Mutations in a minibinder against fumarase D from Erwinia billingiae

Target sequence, fumarase D (possibly a single domain of the protein): MYLDEEKSRVIACEIGYAVLMLLKKGEPVSQENISFLLENKRTEVDDVLHKLLLKGTAQLIRNGFED

Starting binder sequence: SPTIPELKAIKKELQGLLDIIWMRLKKLEAKAGPRPKGAVKKALAELKEVFNIQIKLMDQADAAIKAGDKKLVQAILAKMRANIRTGQRILAQH

Computed backbone of the complex, before any changes:
Amino acid sequence: MYLDEEKSRVIACEIGYAVLMLLKKGEPVSQENISFLLENKRTEVDDVLHKLLLKGTAQLIRNGFED
Amino acid sequence: SPTIPELKAIKKELQGLLDIIWMRLKKLEAKAGPRPKGAVKKALAELKEVFNIQIKLMDQADAAIKAGDKKLVQAILAKMRANIRTGQRILAQH
């Protein structure tokens, strides 16, 4: 996924909110749990570009930045 | 026959092209304002459908890569490229 400054800020916010949610629930903060929450949120949002961003963010968490 | 790394490189190339289309969609939306009319309204709707199709194809490609089904990956990437060309054509008209 191409990253500009705007997308990077939104991605960081989405990851941050997922971490806060896991902490609130008392669940482990892990790549698996963060990715699952992001993919689940992707099914709930209506905006197609927001869905794409969440998909890319979940993949980033699972796989890291690919060269 | 291409390797999995080669197929992933093609997928990355197509992601780059989609990101350019994404940027141009946002610029067109900004120009059009909150209530676009006529041909621009139609173009915005068609572009959003291109993204909706692409997201589904990306999910299918990810699953095919995980399964190691190289022929299926190639077929999905071809569909992804065709869908990107549709988006590029719509933008060229606006």
């Amino acid at each position: 996924m191409y990253l500009d400054e705007e997308k990077s800020r939104v991605i960081a916010c989405e990851i941050g909110y997922a971490v806060l949610m896991l902490l609130k629930k008392g669940e482990p903060v892990s790549q698996e749990n963060i990715s699952f929450l992001l993919e689940n949120k992707r099914t709930e949002v209506d905006d197609v570009l927001h869905k794409l961003l969440l998909k890319g963010t979940a993949q980033l968490i699972r796989n890291g930045f690919e060269d | 026959s291409p390797t999995i790394p080669e197929l992933k490189a093609i997928k990355k190339e197509l992601q780059g092209l989609l990101d350019i289309i994404w940027m141009r969609l946002k610029k067109l939306e900004a120009k059009a304002g909150p209530r676009p009319k006529g041909a621009v309204k139609k173009a915005l709707a068609e572009l959003k459908e291109v993204f909706n199709i692409q997201i589904k194809l990306m999910d299918q490609a990810d699953a095919a890569i995980k399964a190691g089904d190289k022929k299926l990956v190639q077929a999905i990437l071809a569909k992804m490229r065709a869908n990107i060309r549709t988006g590029q054509r719509i933008l060229a008209q606006h």

Every structure and outcome described here was computed, and none was measured.

In the starting model, the binder's first two helices lay against a target helix bearing V48, L49, L52 and L53. This hydrophobic patch was covered by binder L18, W22 and L25 from helix 1 and F51, I55 and M58 from helix 2. Basic target residues bordered it and met acidic partners: binder D19 paired with target K7, binder D59 with target R42 and K55, and binder D62 with target K55. Each variant was built on the best design so far, called the template, and compared with it.

W22→M/D59→Y made the binder far less likely to bind, by the model. In the template, the indole of binder W22 lay across target K7, L49, L52 and L53, while binder D59 formed salt bridges to target R42 and K55. The variant could not be placed reliably on the target, so its contacts were unknown. Methionine offers less surface than tryptophan and tyrosine lacks the negative charge of aspartate, so either mutation could have contributed. The starting design remained the template.

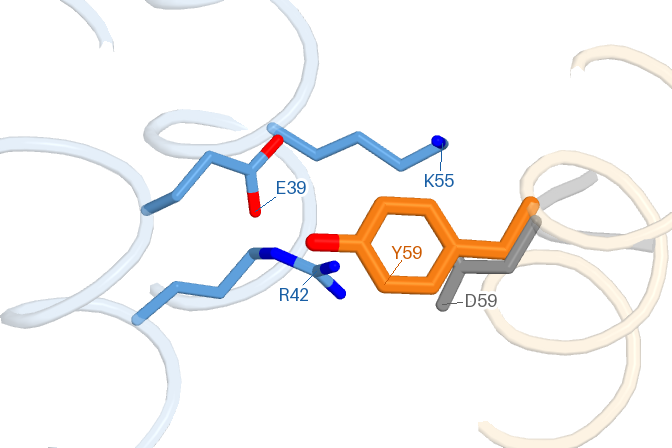
Binder D59→Y laid onto the template's pose, with the old side chain in gray, the new one in orange, and target E39, R42 and K55 in blue. The close-ups each come from a single predicted structure, whose polar contacts are dashed; the text follows the consensus of the predictions, so the two can differ.

With F51→M/D62→A, predicted affinity decreased sharply. Binder F51 had covered target V48, L49 and L52, and binder D62 had combined a salt bridge to target K55 with a hydrogen bond to target Q59. No dependable complex emerged for the variant. It gave up a rigid ring at the center of the site and a charge at the edge together, and their costs could not be separated.

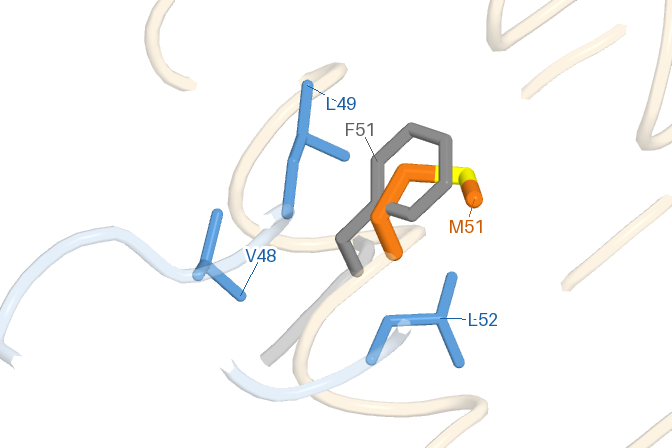
Binder F51→M superimposed on the template's pose, beside target V48, L49 and L52.

M58→E/D62→E was predicted to destabilize the complex greatly. Binder M58, on helix 2, had rested against target L52 and K55, one turn from binder D62. The variant's binding geometry was uncertain. A carboxylate next to a leucine may have been costly to strip of water, and the longer acid at position 62 may have fitted target K55 and Q59 less well, but neither effect was isolated.

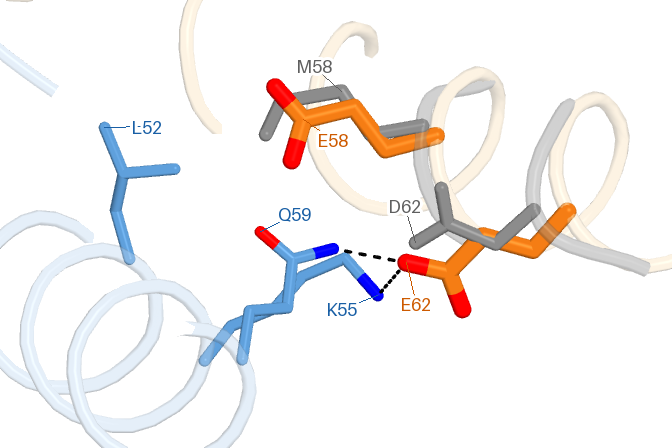
Binder M58→E/D62→E with target L52, K55 and Q59.

W22→V/M58→R brought a large decrease in predicted affinity. Both original side chains had touched target L52, from different binder helices, and the model found no convincing arrangement for their replacements. Valine has much less reach than tryptophan, and arginine would bring positive charge near target K55. Either was a plausible cause, and the template stayed as it was.

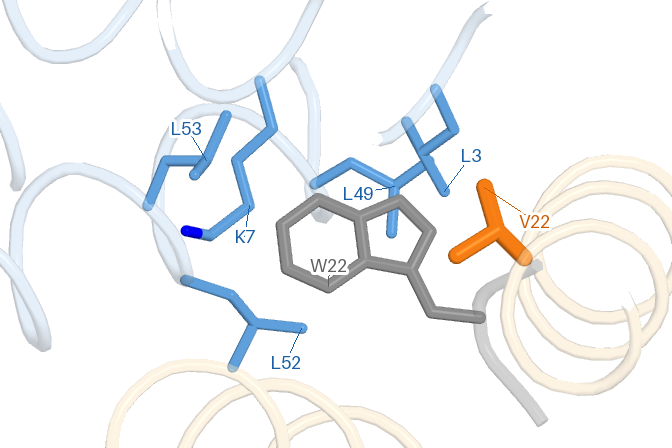
Binder W22→V among target L3, K7, L49, L52 and L53.

L25→Y increased predicted affinity. The tyrosine, on helix 1, lay against target L49 just as the leucine had, and the differences appeared elsewhere. Binder I20 gained contact with target Y2, binder M23 reached target D4, and binder W22 formed a hydrogen bond to the backbone of target L49. On helix 2, K48 and I55 lost touch with target V48, and D62 lost its hydrogen bond to target Q59. The larger ring may have shifted the binder so that helix 1 sat closer to the target's N-terminus. This variant became the template.

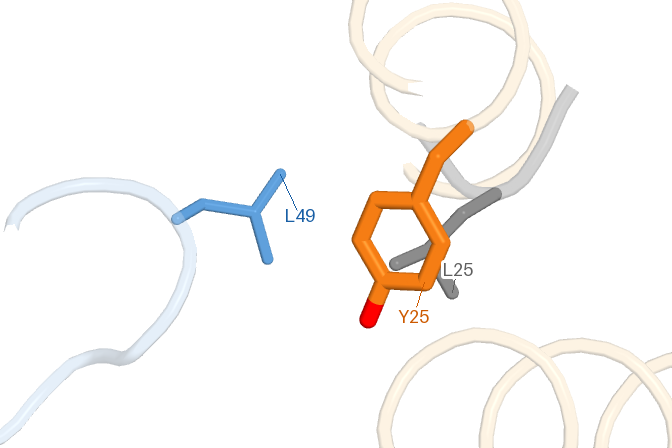
Binder L25→Y next to target L49.

F51→R/M58→V was much less likely to bind than the new template, by the model. Binder F51 and M58 had together spanned target V48, L49, L52 and K55, and no trustworthy contacts could be assigned after the change. Arginine would put a charge on the hydrophobic patch, while valine is shorter than methionine and less suited to a helix. Neither mutation was kept.

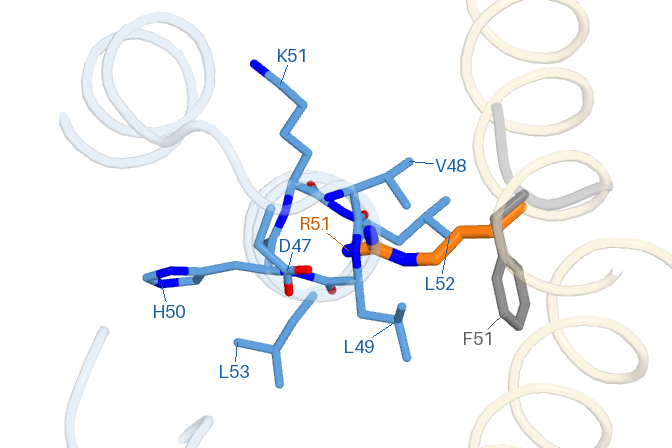
Binder F51→R overlaid on the template's pose, with target residues D47 through L53.

W22→I/I55→L was predicted to stabilize the complex. Of the target residues that the tryptophan had reached, binder I22 kept only L49, without the backbone hydrogen bond. Binder L55 still touched target K51 and L52 but lacked the isoleucine's contact with target R42. Binder K48 regained target V48 and binder D62 regained target Q59, while binder I20 and M23 lost their contacts near the target's N-terminus. These changes did not readily explain the gain. Leucine's stronger preference for helices may have helped, though neither mutation was tried alone. Both were carried forward.

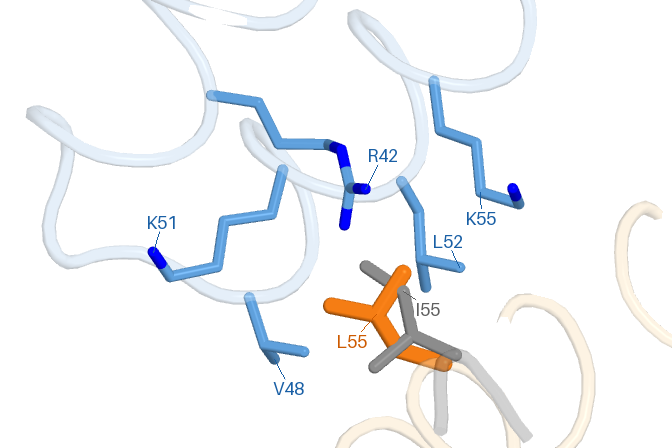
Binder I55→L with target R42, V48, K51, L52 and K55.

Predicted affinity decreased with L55→Q. The glutamine touched target K51 and L52, as the leucine had, so the partners were unchanged. The likely difference was chemical: an amide pressed against nonpolar atoms gives up hydrogen bonds to water and gets little in return. The template retained L55.

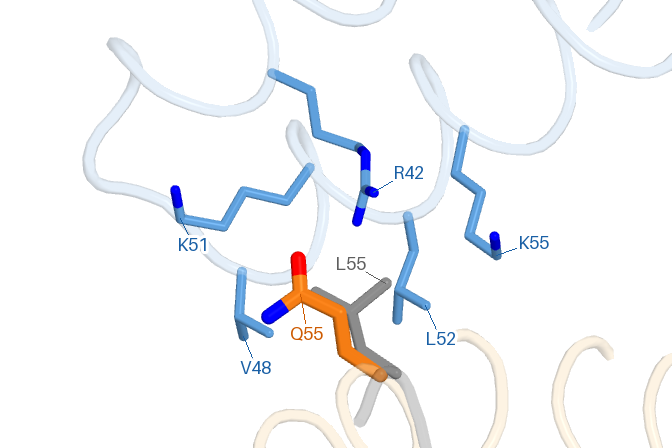
Binder L55→Q facing target R42, V48, K51, L52 and K55.

D19→V was predicted to destabilize the complex severely. Binder D19, on helix 1, had formed a salt bridge with target K7, which valine cannot do, and the variant had no well-defined position on the target. Because this was a single mutation, it pointed to the aspartate as an important anchor, probably through that charge pair.

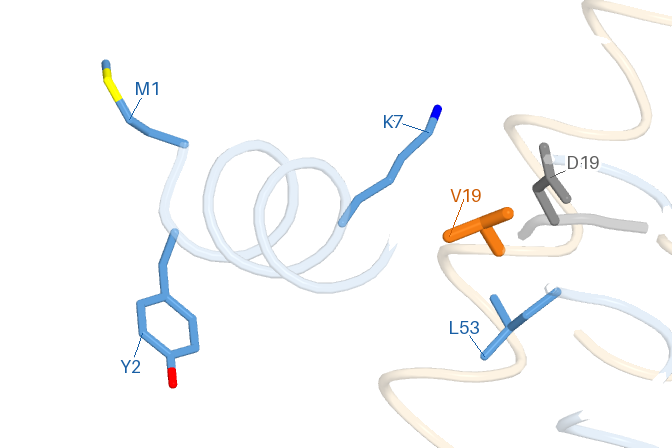
Binder D19→V near target M1, Y2, K7 and L53.

By the model, K11→Q/F51→I left the binder far less likely to bind. Binder K11 had only grazed target Q59, whereas binder F51 had sat against target V48, L49 and L52. The variant's contacts could not be established. Loss of the ring seemed the likelier cause, which would mean that hydrophobicity alone was insufficient at position 51, but an effect of the lysine mutation could not be excluded.

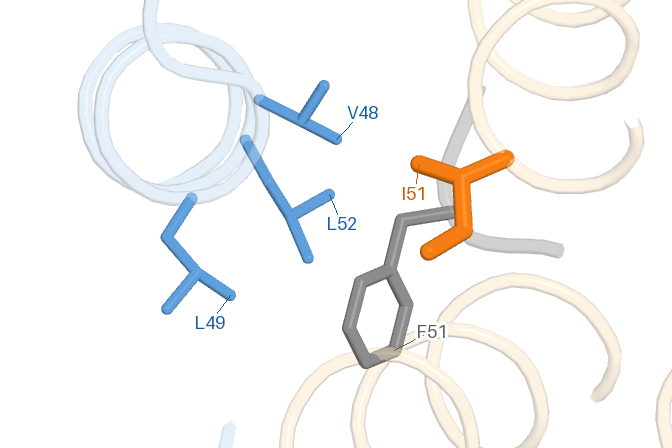
Binder F51→I with target V48, L49 and L52.

Q15→D/G16→F made the binder more likely to bind, by the model. Neither helix 1 position had made lasting contact with the target, and D15 still made none. Binder F16, however, reached target M1 and Y2 in the N-terminal loop. Binder I20 and M23 returned to target Y2 and binder L55 picked up target V48, while binder K26 and K48 lost target L49 and V48, respectively. The new ring plausibly extended the hydrophobic interface, and replacing glycine may also have steadied the helix, although the pair was only assessed together. Both mutations entered the template.

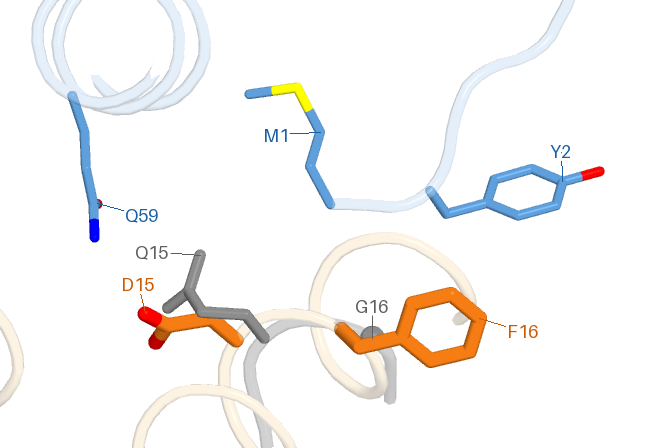
Binder Q15→D/G16→F with target M1, Y2 and Q59.

D19→W decreased predicted affinity steeply. In this template, binder D19 touched target Y2 and hydrogen-bonded to its backbone, in addition to pairing with target K7. The tryptophan lay against target K7 and L53 but made neither polar interaction. Binder F16 also lost target M1, and binder I20 and M23 lost target Y2, suggesting that the bulky ring displaced the N-terminal loop. The aspartate stayed.

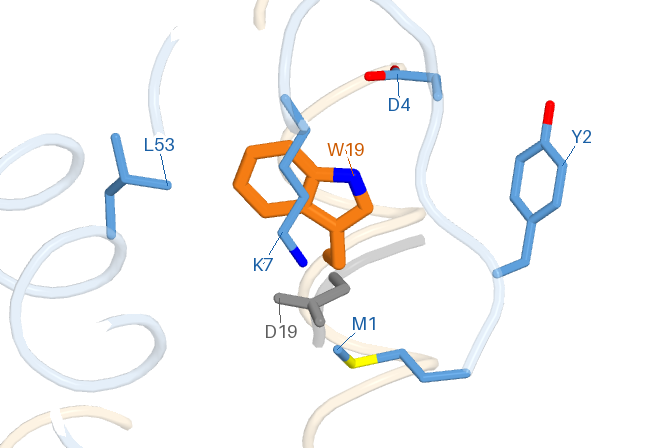
Binder D19→W among target M1, Y2, D4, K7 and L53.

M58→W left predicted affinity about the same. The tryptophan kept the methionine's contacts with target L52 and K55, extended to target G56 and Q59, and hydrogen-bonded to the latter. Binder K26 and F51 gained target L49 and L52, respectively, while binder L55 lost target V48. The broader contact brought no evident advantage, and the template kept M58.

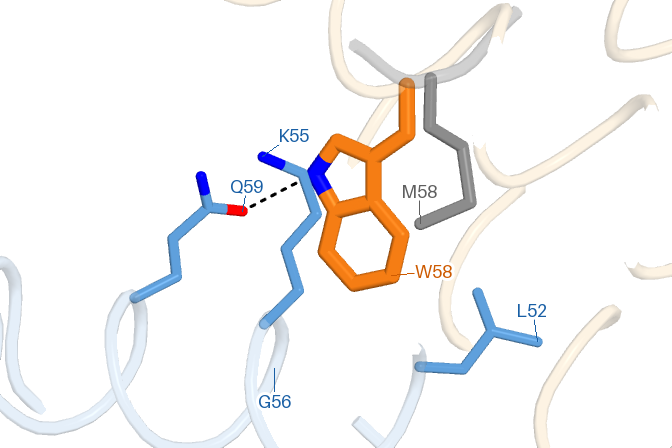
Binder M58→W beside target L52, K55, G56 and Q59.

The L18→V variant was about as likely to bind as the template, by the model. Binder L18 had reached target L52 from helix 1, and the shorter valine made no persistent contact. Binder I22 and F51 both gained contact with that target leucine, which may have compensated. The mutation was not adopted.

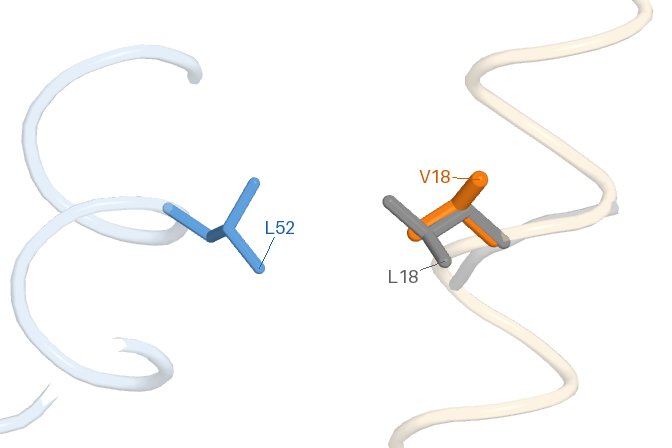
Binder L18→V next to target L52.

For L18→Y/D19→Q, the prediction was a strongly destabilized complex. The original residues had engaged target L52, Y2 and K7, and the model did not settle on a binding mode for the variant. Glutamine can form hydrogen bonds but has no charge to pair with a lysine, so the result was consistent with the other replacements of binder D19. Crowding by the tyrosine could also have contributed.

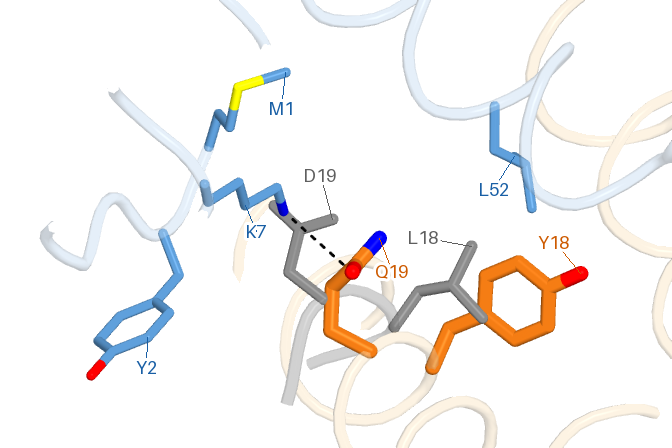
Binder L18→Y/D19→Q with target M1, Y2, K7 and L52.

L55→P caused a large decrease in predicted affinity. Binder L55 had nestled among target V48, K51 and L52, and no reliable placement was obtained with proline. Because proline lacks the backbone amide hydrogen that a helix needs, it probably distorted helix 2 in the middle of the binding face.

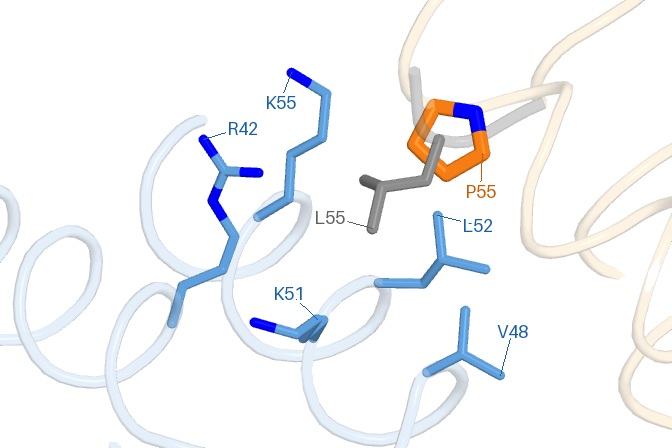
Binder L55→P opposite target R42, V48, K51, L52 and K55.

M58→Q was predicted neither to stabilize nor to destabilize the complex appreciably. The glutamine kept contact with target K55 but lost the methionine's contact with target L52. Together with the tryptophan result, this suggested a tolerant position. The earlier losses involving glutamate, arginine or valine here may therefore have come from the accompanying mutations, or from the charge or shape of those particular residues. The template was unchanged.

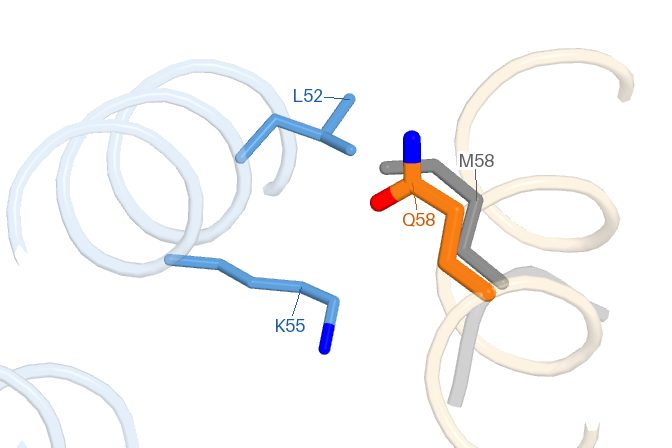
Binder M58→Q with target L52 and K55.

The best design overall carried Q15→D/G16→F/W22→I/L25→Y/I55→L and was far more likely to bind than the starting design, by the model, which placed its interface with confidence.

Final binder sequence: SPTIPELKAIKKELDFLLDIIIMRYKKLEAKAGPRPKGAVKKALAELKEVFNIQLKLMDQADAAIKAGDKKLVQAILAKMRANIRTGQRILAQH

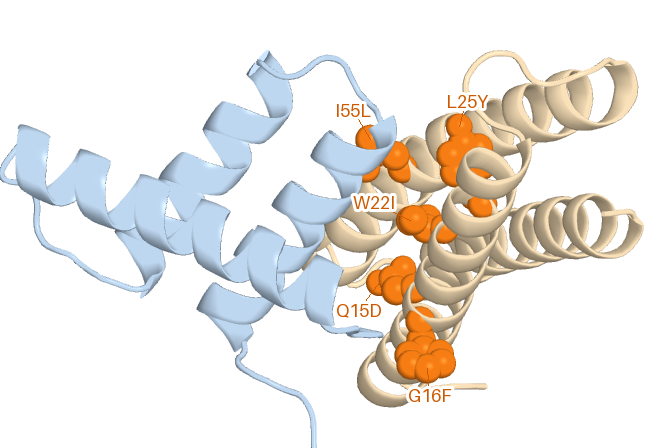
The final complex, with the target in pale blue, the binder in pale orange, and side chains that differ from the start as orange spheres.

The predictions favored a binder that covered target V48, L49 and L52 with hydrophobic or aromatic side chains. Tyrosine was preferred to leucine at binder position 25, and leucine to glutamine at 55. Isoleucine sufficed at 22 in the company of L55. Phenylalanine appeared worth keeping at 51, although it was only ever replaced alongside another mutation. The favored design also engaged the target's N-terminal M1 and Y2 through binder F16, introduced together with D15, with binder I20 and M23 joining it against target Y2.

Around that core, the predictions favored complementary charges. The clearest case was aspartate at binder position 19, which held target K7 and the backbone of target Y2. Binder D59 paired with target R42 and K55, D62 with target K55, K12 with target E66 and K48 with target D47, though their individual worth was not established. Binder positions 18 and 58 tolerated some change without a predicted gain. The changes to avoid were replacing D19, putting glutamine or proline at 55 and, less certainly, removing the ring at 51 or the acids on helix 2.